# Fitting a nanobody to a Vulcanisaeta SpoVT-AbrB protein

This site asks a binder to cover hydrophobic side chains while satisfying the backbone groups and charges that lie among them. It belongs to a SpoVT-AbrB domain-containing protein from Vulcanisaeta and spans the end of a helix, a strand and neighbouring loops. All structures and binding outcomes here are computed predictions, not laboratory measurements.

Target sequence: MTFTEEIKVGRKGLPVNELPYTIKVYINNQVLVPANLVRSLGLDKVKYVSVIMEYNGYKIEVDNVKLLRTRHTASRQFTIPKEIREKYGIRPFDNVTIHMIIPRQAPPPLKN

Starting nanobody: EVQLVESGGGLVQAGGSLRLSCVASGITDSDQVFAWYRQPPGNERDWVATIGRKLTQYADSVKGRFTVSRDNAKNTLYLQMNSLEPEDTATYYCWDIKNLIWGQGTLVTVSS

Predicted complex (target, then binder):
């Protein structure tokens, strides 16, 4: 495992299209998945993801969270679950680092 | 419409290698995003790897041993599996993430 690329901290208006990336948690406890990354990972139709996230030195698996659409962009958002926020002390405006975004399967197709 | 067909599964000794193929048919885009998943006997489907447009991600359990690649001329995705362990025993599926289409799976059995 190597995250050999330099971590880039997104500023307002700067595109972020790589993993890992560091970003502030929104006031509503949501985390942005930038549009370029949505396109790079093919997440346009994906409704659920698991996320490997880092906060204060902890590696945190955020399992099977809903990938929410934004009204006017191709970006997505997910809400950090309350139990995770409480366990690790994650608050709005804290920085989190997103390492992996794992698409979750739609329900399996009917046999054959 | 897109169809995916996996092949290359079989019985292999621990420490061995195997290459799986996933052939995509129908109208496909050469920059589509695909994933490999596996389902061990009696367990839920686990993510293995994603081939994104410019990003490739691997599950920690396979990193360094498995490599994904594609041959756009043949519309074929590959999963090269080296240093196989009994825990790698599973039915392996490819998934067209953009179109939400799964292959039928190919069984890999790793004997100790």
């Amino acid at each position: 495992m190597t995250f050999t690329e330099e971590i880039k901290v997104g500023r307002k208006g700067l595109p972020v299209n790589e993993l890992p990336y560091t970003i502030k948690v929104y006031i509503n406890n949501q985390v942005l998945v930038p549009a370029n990354l949505v396109r790079s990972l093919g997440l346009d139709k994906v409704k659920y993801v698991s996320v490997i996230m880092e906060y204060n030195g902890y590696k945190i698996e955020v399992d099977n969270v809903k990938l929410l659409r934004t009204r006017h962009t191709a970006s997505r958002q997910f809400t950090i679950p309350k139990e995770i926020r409480e366990k690790y002390g994650i608050r709005p405006f804290d920085n989190v680092t997103i390492h992996m975004i794992i698409p979750r399967q739609a329900p399996p197709p009917l046999k054959n | 419409e897109v169809q995916l067909v996996e092949s290359g599964g079989g019985l292999v000794q621990a420490g061995g290698s195997l290459r799986l193929s996933c052939v995509a048919s129908g109208i496909t885009d050469s920059d589509q995003v695909f994933a490999w998943y596996r389902q061990p006997p009696g367990n839920e489907r686990d993510w293995v790897a994603t081939i994104g447009r410019k990003l490739t991600q691997y599950a920690d359990s396979v990193k360094g041993r498995f490599t994904v690649s594609r041959d756009n001329a043949k519309n074929t995705l590959y999963l090269q599996m080296n240093s196989l362990e009994p825990e790698d025993t599973a039915t392996y599926y490819c998934w067209d993430i953009k179109n939400l289409i799964w292959g039928q799976g190919t069984l890999v059995t790793v004997s100790s």

Numbering runs sequentially along each chain, without an antibody scheme. At the start, binder W47 rests on target M100 and I102, binder W95 and I97 meet target P103, and binder Y37 and Q57 hydrogen-bond to that strand's backbone. Binder V33, R53 and L55 engage the helix end, and binder D60 forms a salt bridge with target K59. Each candidate is made from and compared with the current lead, initially this nanobody.

## 1. Q57R

Binder Q57, in CDR2, hydrogen-bonds to the backbone of target I101. With arginine here, the binder is predicted to be a far weaker hit than the current lead, and the swap is dropped. No reliable binding mode emerges. The longer, charged side chain probably cannot fit where glutamine's amide meets the strand.

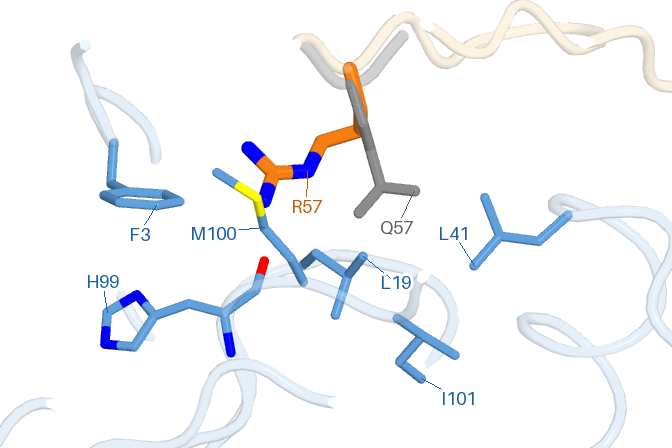
Q57R near target L19, L41 and I101, with the old side chain gray, the new one orange and target residues blue. These views use one predicted model apiece and draw its polar contacts as dashes; the discussion ignores those that don't recur across predictions.

## 2. L55Q+W95H

Binder L55 in CDR2 lies against target L19 and L41, while W95 in CDR3 covers target P103 and Q105. Predicted binding is sharply diminished in this mutant, so neither swap is kept. Its placement on the target is uncertain. Both swaps reduce hydrophobic surface, a plausible cost, but their effects cannot be separated.

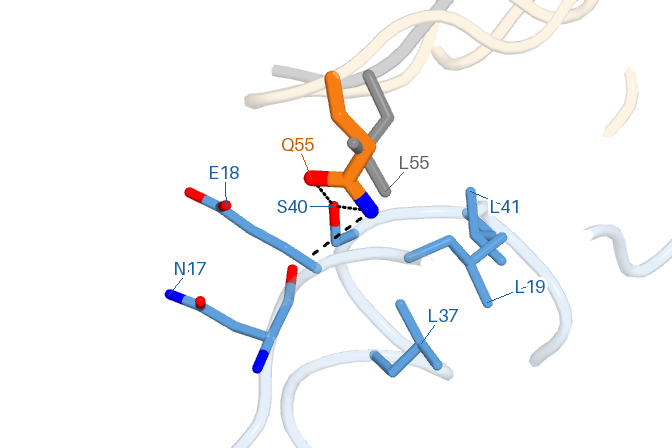
L55Q beside target L19, S40 and L41.

## 3. G52F+Q57H

In CDR2, binder G52 grazes target S40, and Q57 bonds to the backbone of target I101. The modelled interface after these swaps is much less stable, and the current lead stands. There is no dependable complex to inspect. Phenylalanine may crowd the helix, histidine may miss the backbone bond, or both.

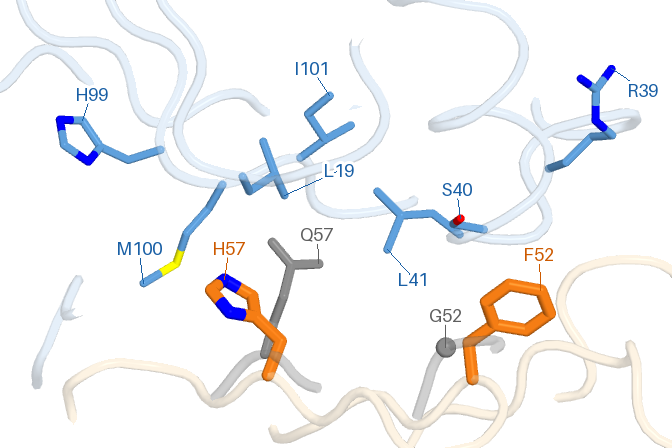
G52F+Q57H with target S40, L41 and I101.

## 4. L100Q

Binder L100, in CDR3, leans on target K45. The glutamine candidate is a stronger predicted hit and becomes the current lead.

Q100 only brushes target K45 and Q105, but the nanobody shifts. Binder R53 gains a salt bridge with target D44, and binder K54 settles against target S40 with a backbone-to-backbone hydrogen bond, while binder V33 loses target L41. The benefit seems to come from this reseating of CDR2 more than from any contact glutamine makes.

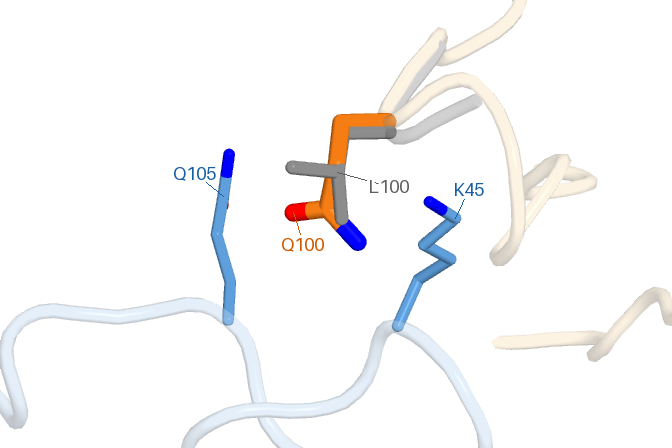
L100Q with target K45 and Q105.

## 5. K98N

Binder K98, in CDR3, makes only glancing contact with target K45. Predicted binding is preserved in the asparagine mutant, which leaves the current lead in place. N98 is similarly peripheral, although the pose moves and binder R53 now meets target G42. Removing a positive charge near a lysine is apparently not enough by itself.

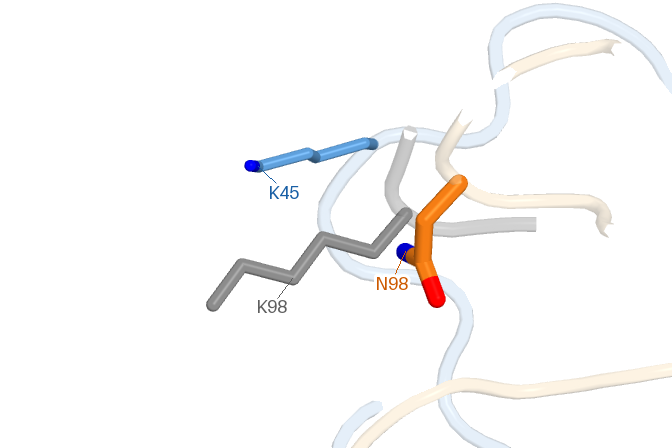
K98N beside target K45.

## 6. V33A+K98N

Binder V33, in CDR1, sits on target G42, and binder K98 skims target K45. After both swaps the computed interface is more stable, and the pair is carried forward.

A33 keeps the G42 contact, and N98 now lies against K45. Since K98N alone made no clear difference, V33A appears to be needed, either on its own or together with asparagine. A smaller side chain may let the target loop nestle closer.

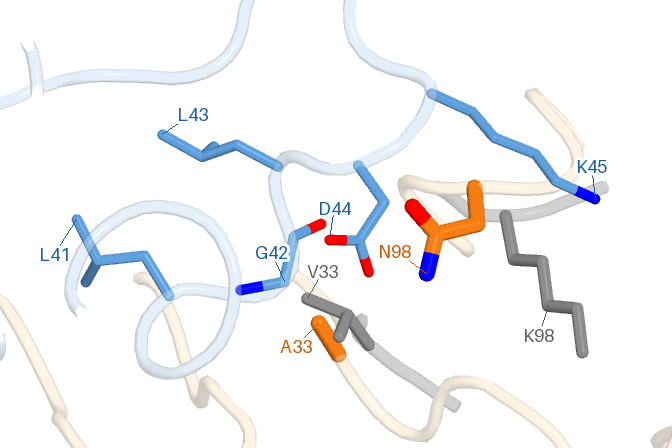
V33A+K98N along target residues L41 to K45.

## 7. G52R

Binder G52 lies at the edge of contact with target S40 and L41. The arginine candidate is predicted to be a much weaker hit and is discarded. It finds no convincing seat on the target. Together with the earlier phenylalanine pair, this suggests little room beside the helix, or a CDR2 backbone shape that depends on glycine.

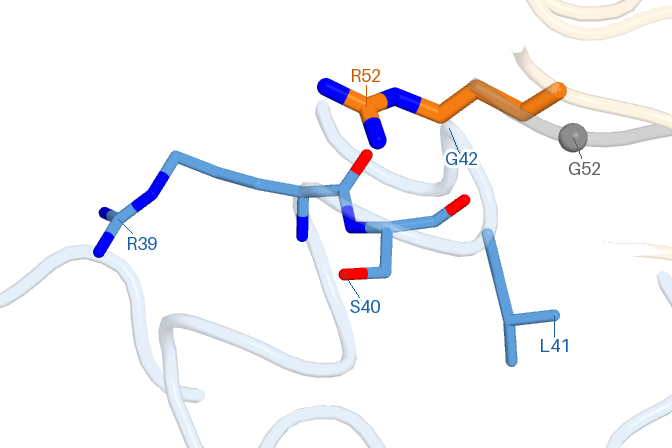
G52R with target R39, S40, L41 and G42.

## 8. L55I

Binder L55 now rests on target S40 and L41, with a hydrogen bond between its backbone and that of S40. The mutant's expected binding is essentially unchanged, so leucine stays. Isoleucine reproduces these contacts, suggesting that the site tolerates different branching in a hydrocarbon side chain of the same size.

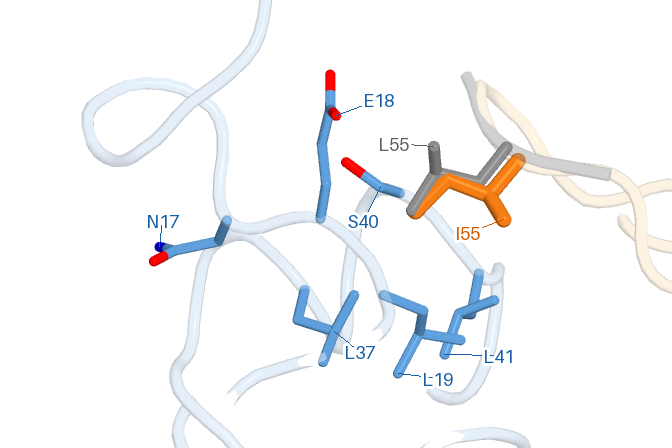
L55I near target L19, S40 and L41.

## 9. I97V

Binder I97, in CDR3, contacts the ring of target P103. With valine, the interface is predicted to be more stable, and this candidate becomes the current lead.

V97 still touches P103, and the new contacts appear elsewhere. Binder Y37 hydrogen-bonds to target R104, binder T50 reaches target P103, and binder N98 bonds to the backbone of target G42. Trimming one carbon plausibly lets the surrounding surfaces close together while keeping the proline covered.

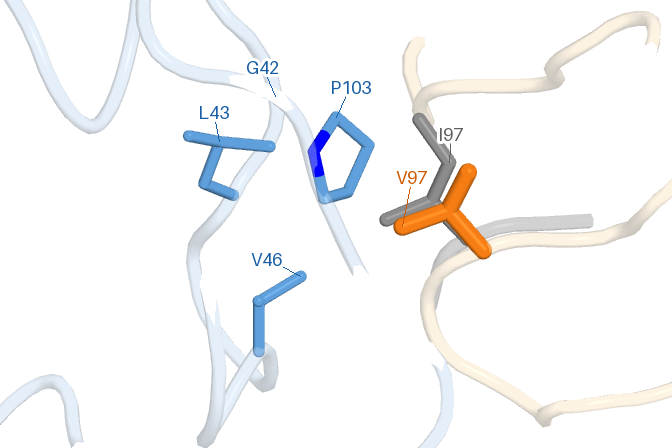
I97V among target G42, L43, V46 and P103.

## 10. R53I

Binder R53, in CDR2, lies along target R39 and S40, hydrogen-bonds to both backbones and forms a salt bridge with target D44. The isoleucine candidate is a comparable hit in the prediction and is not adopted.

I53 keeps the main-chain bond to S40 and contacts target S40 and G42. The salt bridge and R39 contacts go, as do binder N98's bonds to the target loop. New nonpolar packing may compensate, or those polar contacts may be worth little in competition with water.

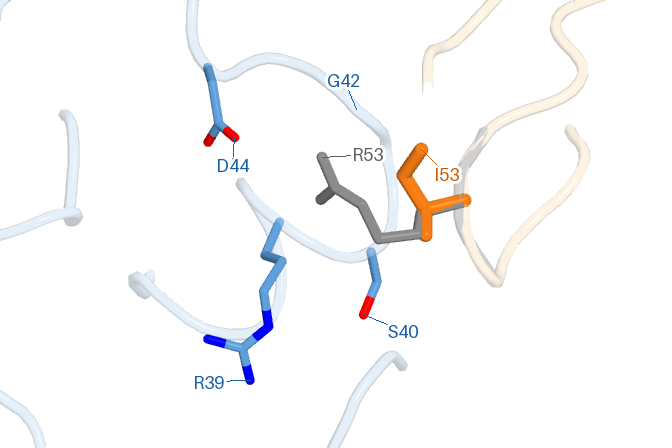
R53I with target R39, S40, G42 and D44.

## 11. L55I

In the current lead, binder L55 touches target E18 as well as S40 and L41. Modelled binding is preserved with isoleucine, and leucine is again retained. I55 holds the S40 backbone bond and the packing against S40 and L41 but gives up E18, so that contact seems dispensable.

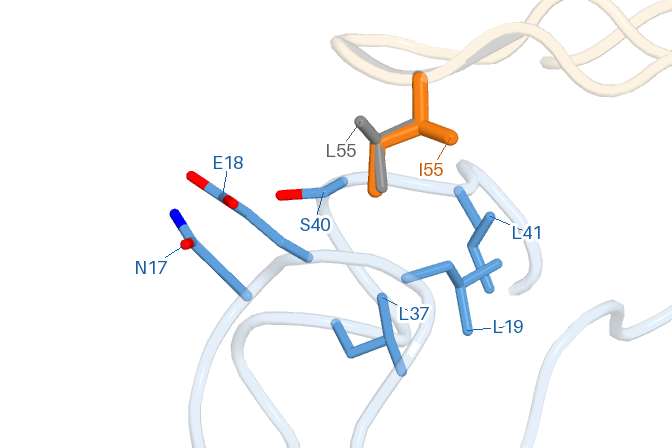
L55I with target E18, S40 and L41.

## 12. Q100D

Binder Q100 hardly reaches target Q105 and A106, in the loop after the strand. The interface with aspartate is predicted to be about as stable as before, so glutamine remains. D100 rests against Q105 and hydrogen-bonds to it. The new bond may do no more than repay the cost of stripping water from a carboxylate.

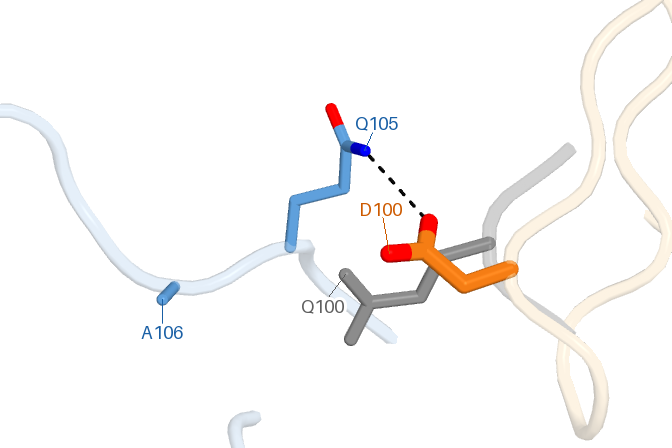
Q100D beside target Q105 and A106.

## 13. L55N+N98S

Binder L55 contacts target E18, S40 and L41, while binder N98 leans on target K45 and bonds to the backbones of G42 and K45. This candidate is a far weaker predicted hit and is set aside.

N55 still touches L41 and hydrogen-bonds to target S40 and the N17 backbone, but loses the main-chain pairing with S40. S98 scarcely reaches the loop, and binder R53 stops packing against target R39. Either polarity at 55 or shorter reach at 98 could be responsible.

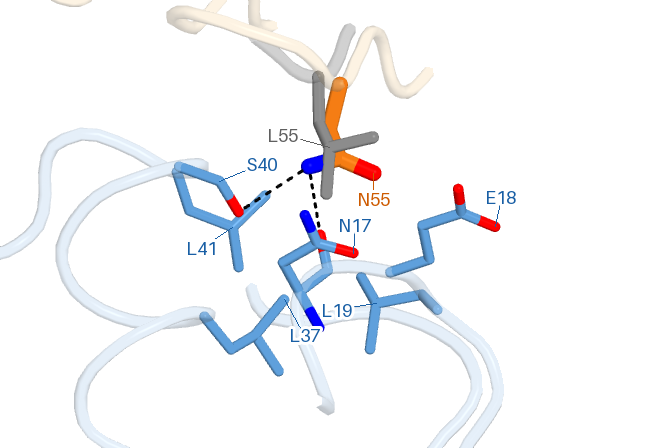
L55N with target N17, S40 and L41.

## 14. W95G

Binder W95 spreads its indole over target P103, R104 and Q105. Computed binding is diminished in the glycine mutant, and tryptophan stays.

G95 makes no lasting contact, and binder Y37 loses its bond to target R104. Elsewhere, binder R45 meets target P107, binder V97 meets target V46, and binder N98 bonds to the target D44 backbone. These gains probably offset only part of the lost aromatic surface.

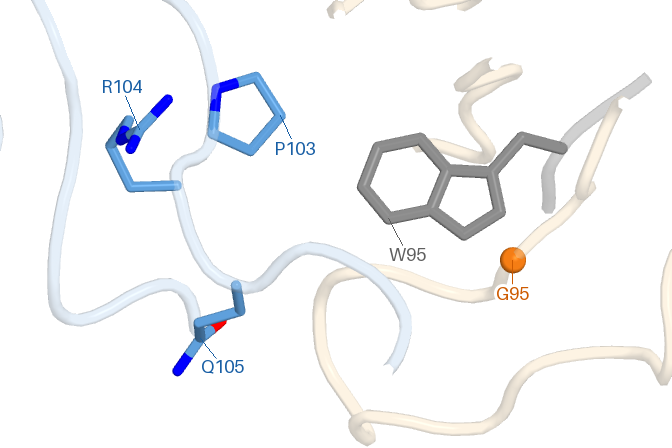
W95G with target P103, R104 and Q105.

## 15. A33P+L55Y

Binder A33 sits on target G42, and binder L55 on target E18, S40 and L41. The predicted interface after these swaps is far less stable, and both are dropped.

P33 retains G42. Y55 adds contact with target N17 and a bond to the target L19 backbone, but loses the backbone pairing with S40. Binder Y37, R53 and N98 also lose interactions. Tyrosine's bulk or proline's constraint on CDR1 may disturb the wider fit.

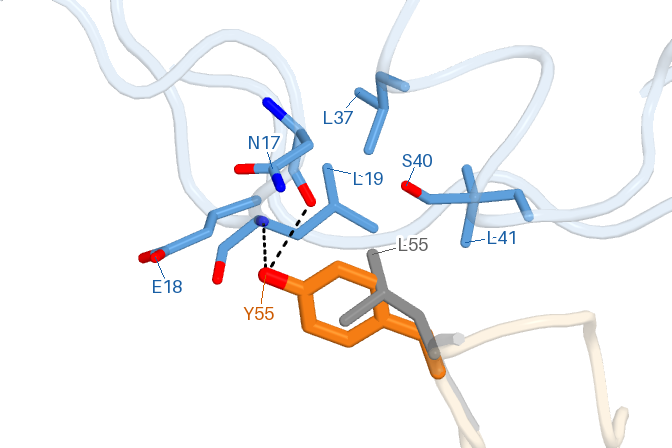
L55Y among target N17, E18, L19, S40 and L41.

## 16. T50P+L55P

In CDR2, binder T50 touches target P103, while L55 covers the target helix end and pairs with its S40 backbone. Predicted binding falls steeply in this mutant, leaving the current lead unchanged. No trustworthy pose results. Proline lacks an amide hydrogen and restricts the backbone, so either swap could distort CDR2.

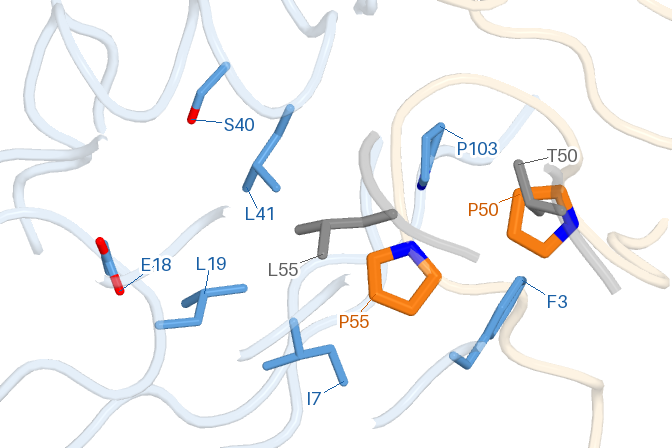
T50P+L55P with target E18, S40, L41 and P103.

## 17. L55R

Binder L55 presents a compact hydrocarbon surface to target E18, S40 and L41. With arginine, the binder is predicted to be a far weaker hit, and the swap is rejected.

R55 keeps the S40 backbone bond and still touches S40 and L41. The E18 contact and binder N98's bond to target G42 disappear, but each has been lost before without clear penalty, so the contacts do not explain the drop. Placing a long, charged side chain against the target's leucines may be the real cost.

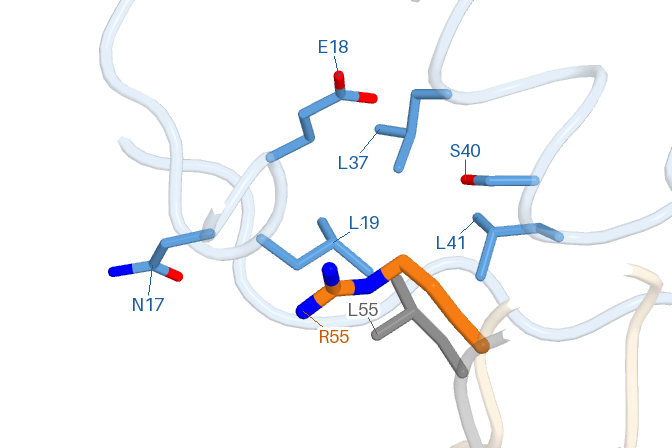
L55R near target E18, L19, L37, S40 and L41.

## 18. T50D+L55N

Binder T50 adjoins target P103, and binder L55 lies against target E18, S40 and L41. The modelled interface is much less stable after this pair, and the current lead is kept. The candidate cannot be placed with confidence. A carboxylate beside proline and an amide beside leucine could each be costly to bury, though neither is tested alone.

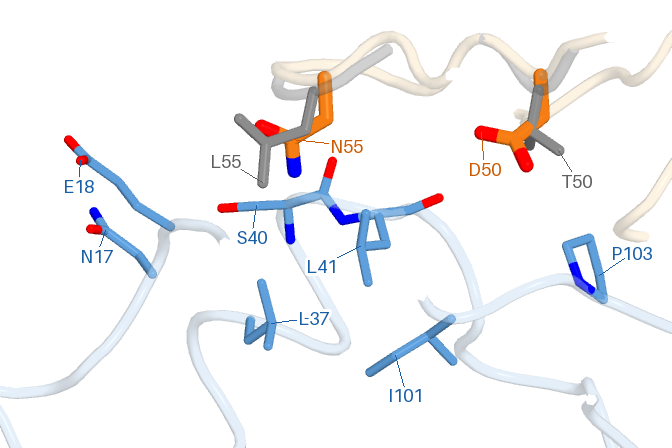
T50D+L55N with target S40, L41, I101 and P103.

## What this target wants from a binder

The best design is candidate 9, which carries V33A+I97V+K98N+L100Q. Its predicted binding is far better than that of the starting nanobody, and its interface is modelled with confidence.

Final sequence: EVQLVESGGGLVQAGGSLRLSCVASGITDSDQAFAWYRQPPGNERDWVATIGRKLTQYADSVKGRFTVSRDNAKNTLYLQMNSLEPEDTATYYCWDVNNQIWGQGTLVTVSS

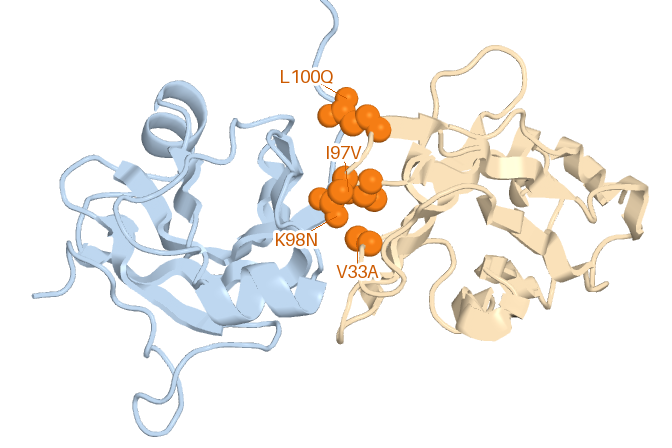
The final complex, with the target pale blue, the binder pale orange and side chains that differ from the start as orange spheres.

Along the target strand, the predictions favor a broad aromatic side chain at binder 95 and a compact aliphatic one at 97, both on target P103. They prefer glutamine to arginine at binder 57, where it bonds to the target I101 backbone. Binder Y37, W47, T50 and D60 complete this face, although no single swap tests their contributions.

At the helix end, they favor a CDR2 whose backbone at 53 to 55 pairs with target S40, with glycine at binder 52 and leucine or isoleucine at 55 against target L41. Binder 53 accepts either arginine or isoleucine. Against the target loop from G42 to K45, the preferred combination is a small alanine at binder 33 and a hydrogen-bonding asparagine at 98. At the rim, binder 100 does better with glutamine than leucine, and aspartate serves about as well as glutamine.

The predictions argue against arginine at binder 52, 55 or 57 and against removing the indole at 95. Polar, aromatic or proline replacements at 55, and aspartate or proline at 50, also look unfavorable, though that evidence comes only from paired swaps. Overall, they favor modest trimming and a polar rim around a preserved hydrophobic core, with the backbone hydrogen bonds kept intact.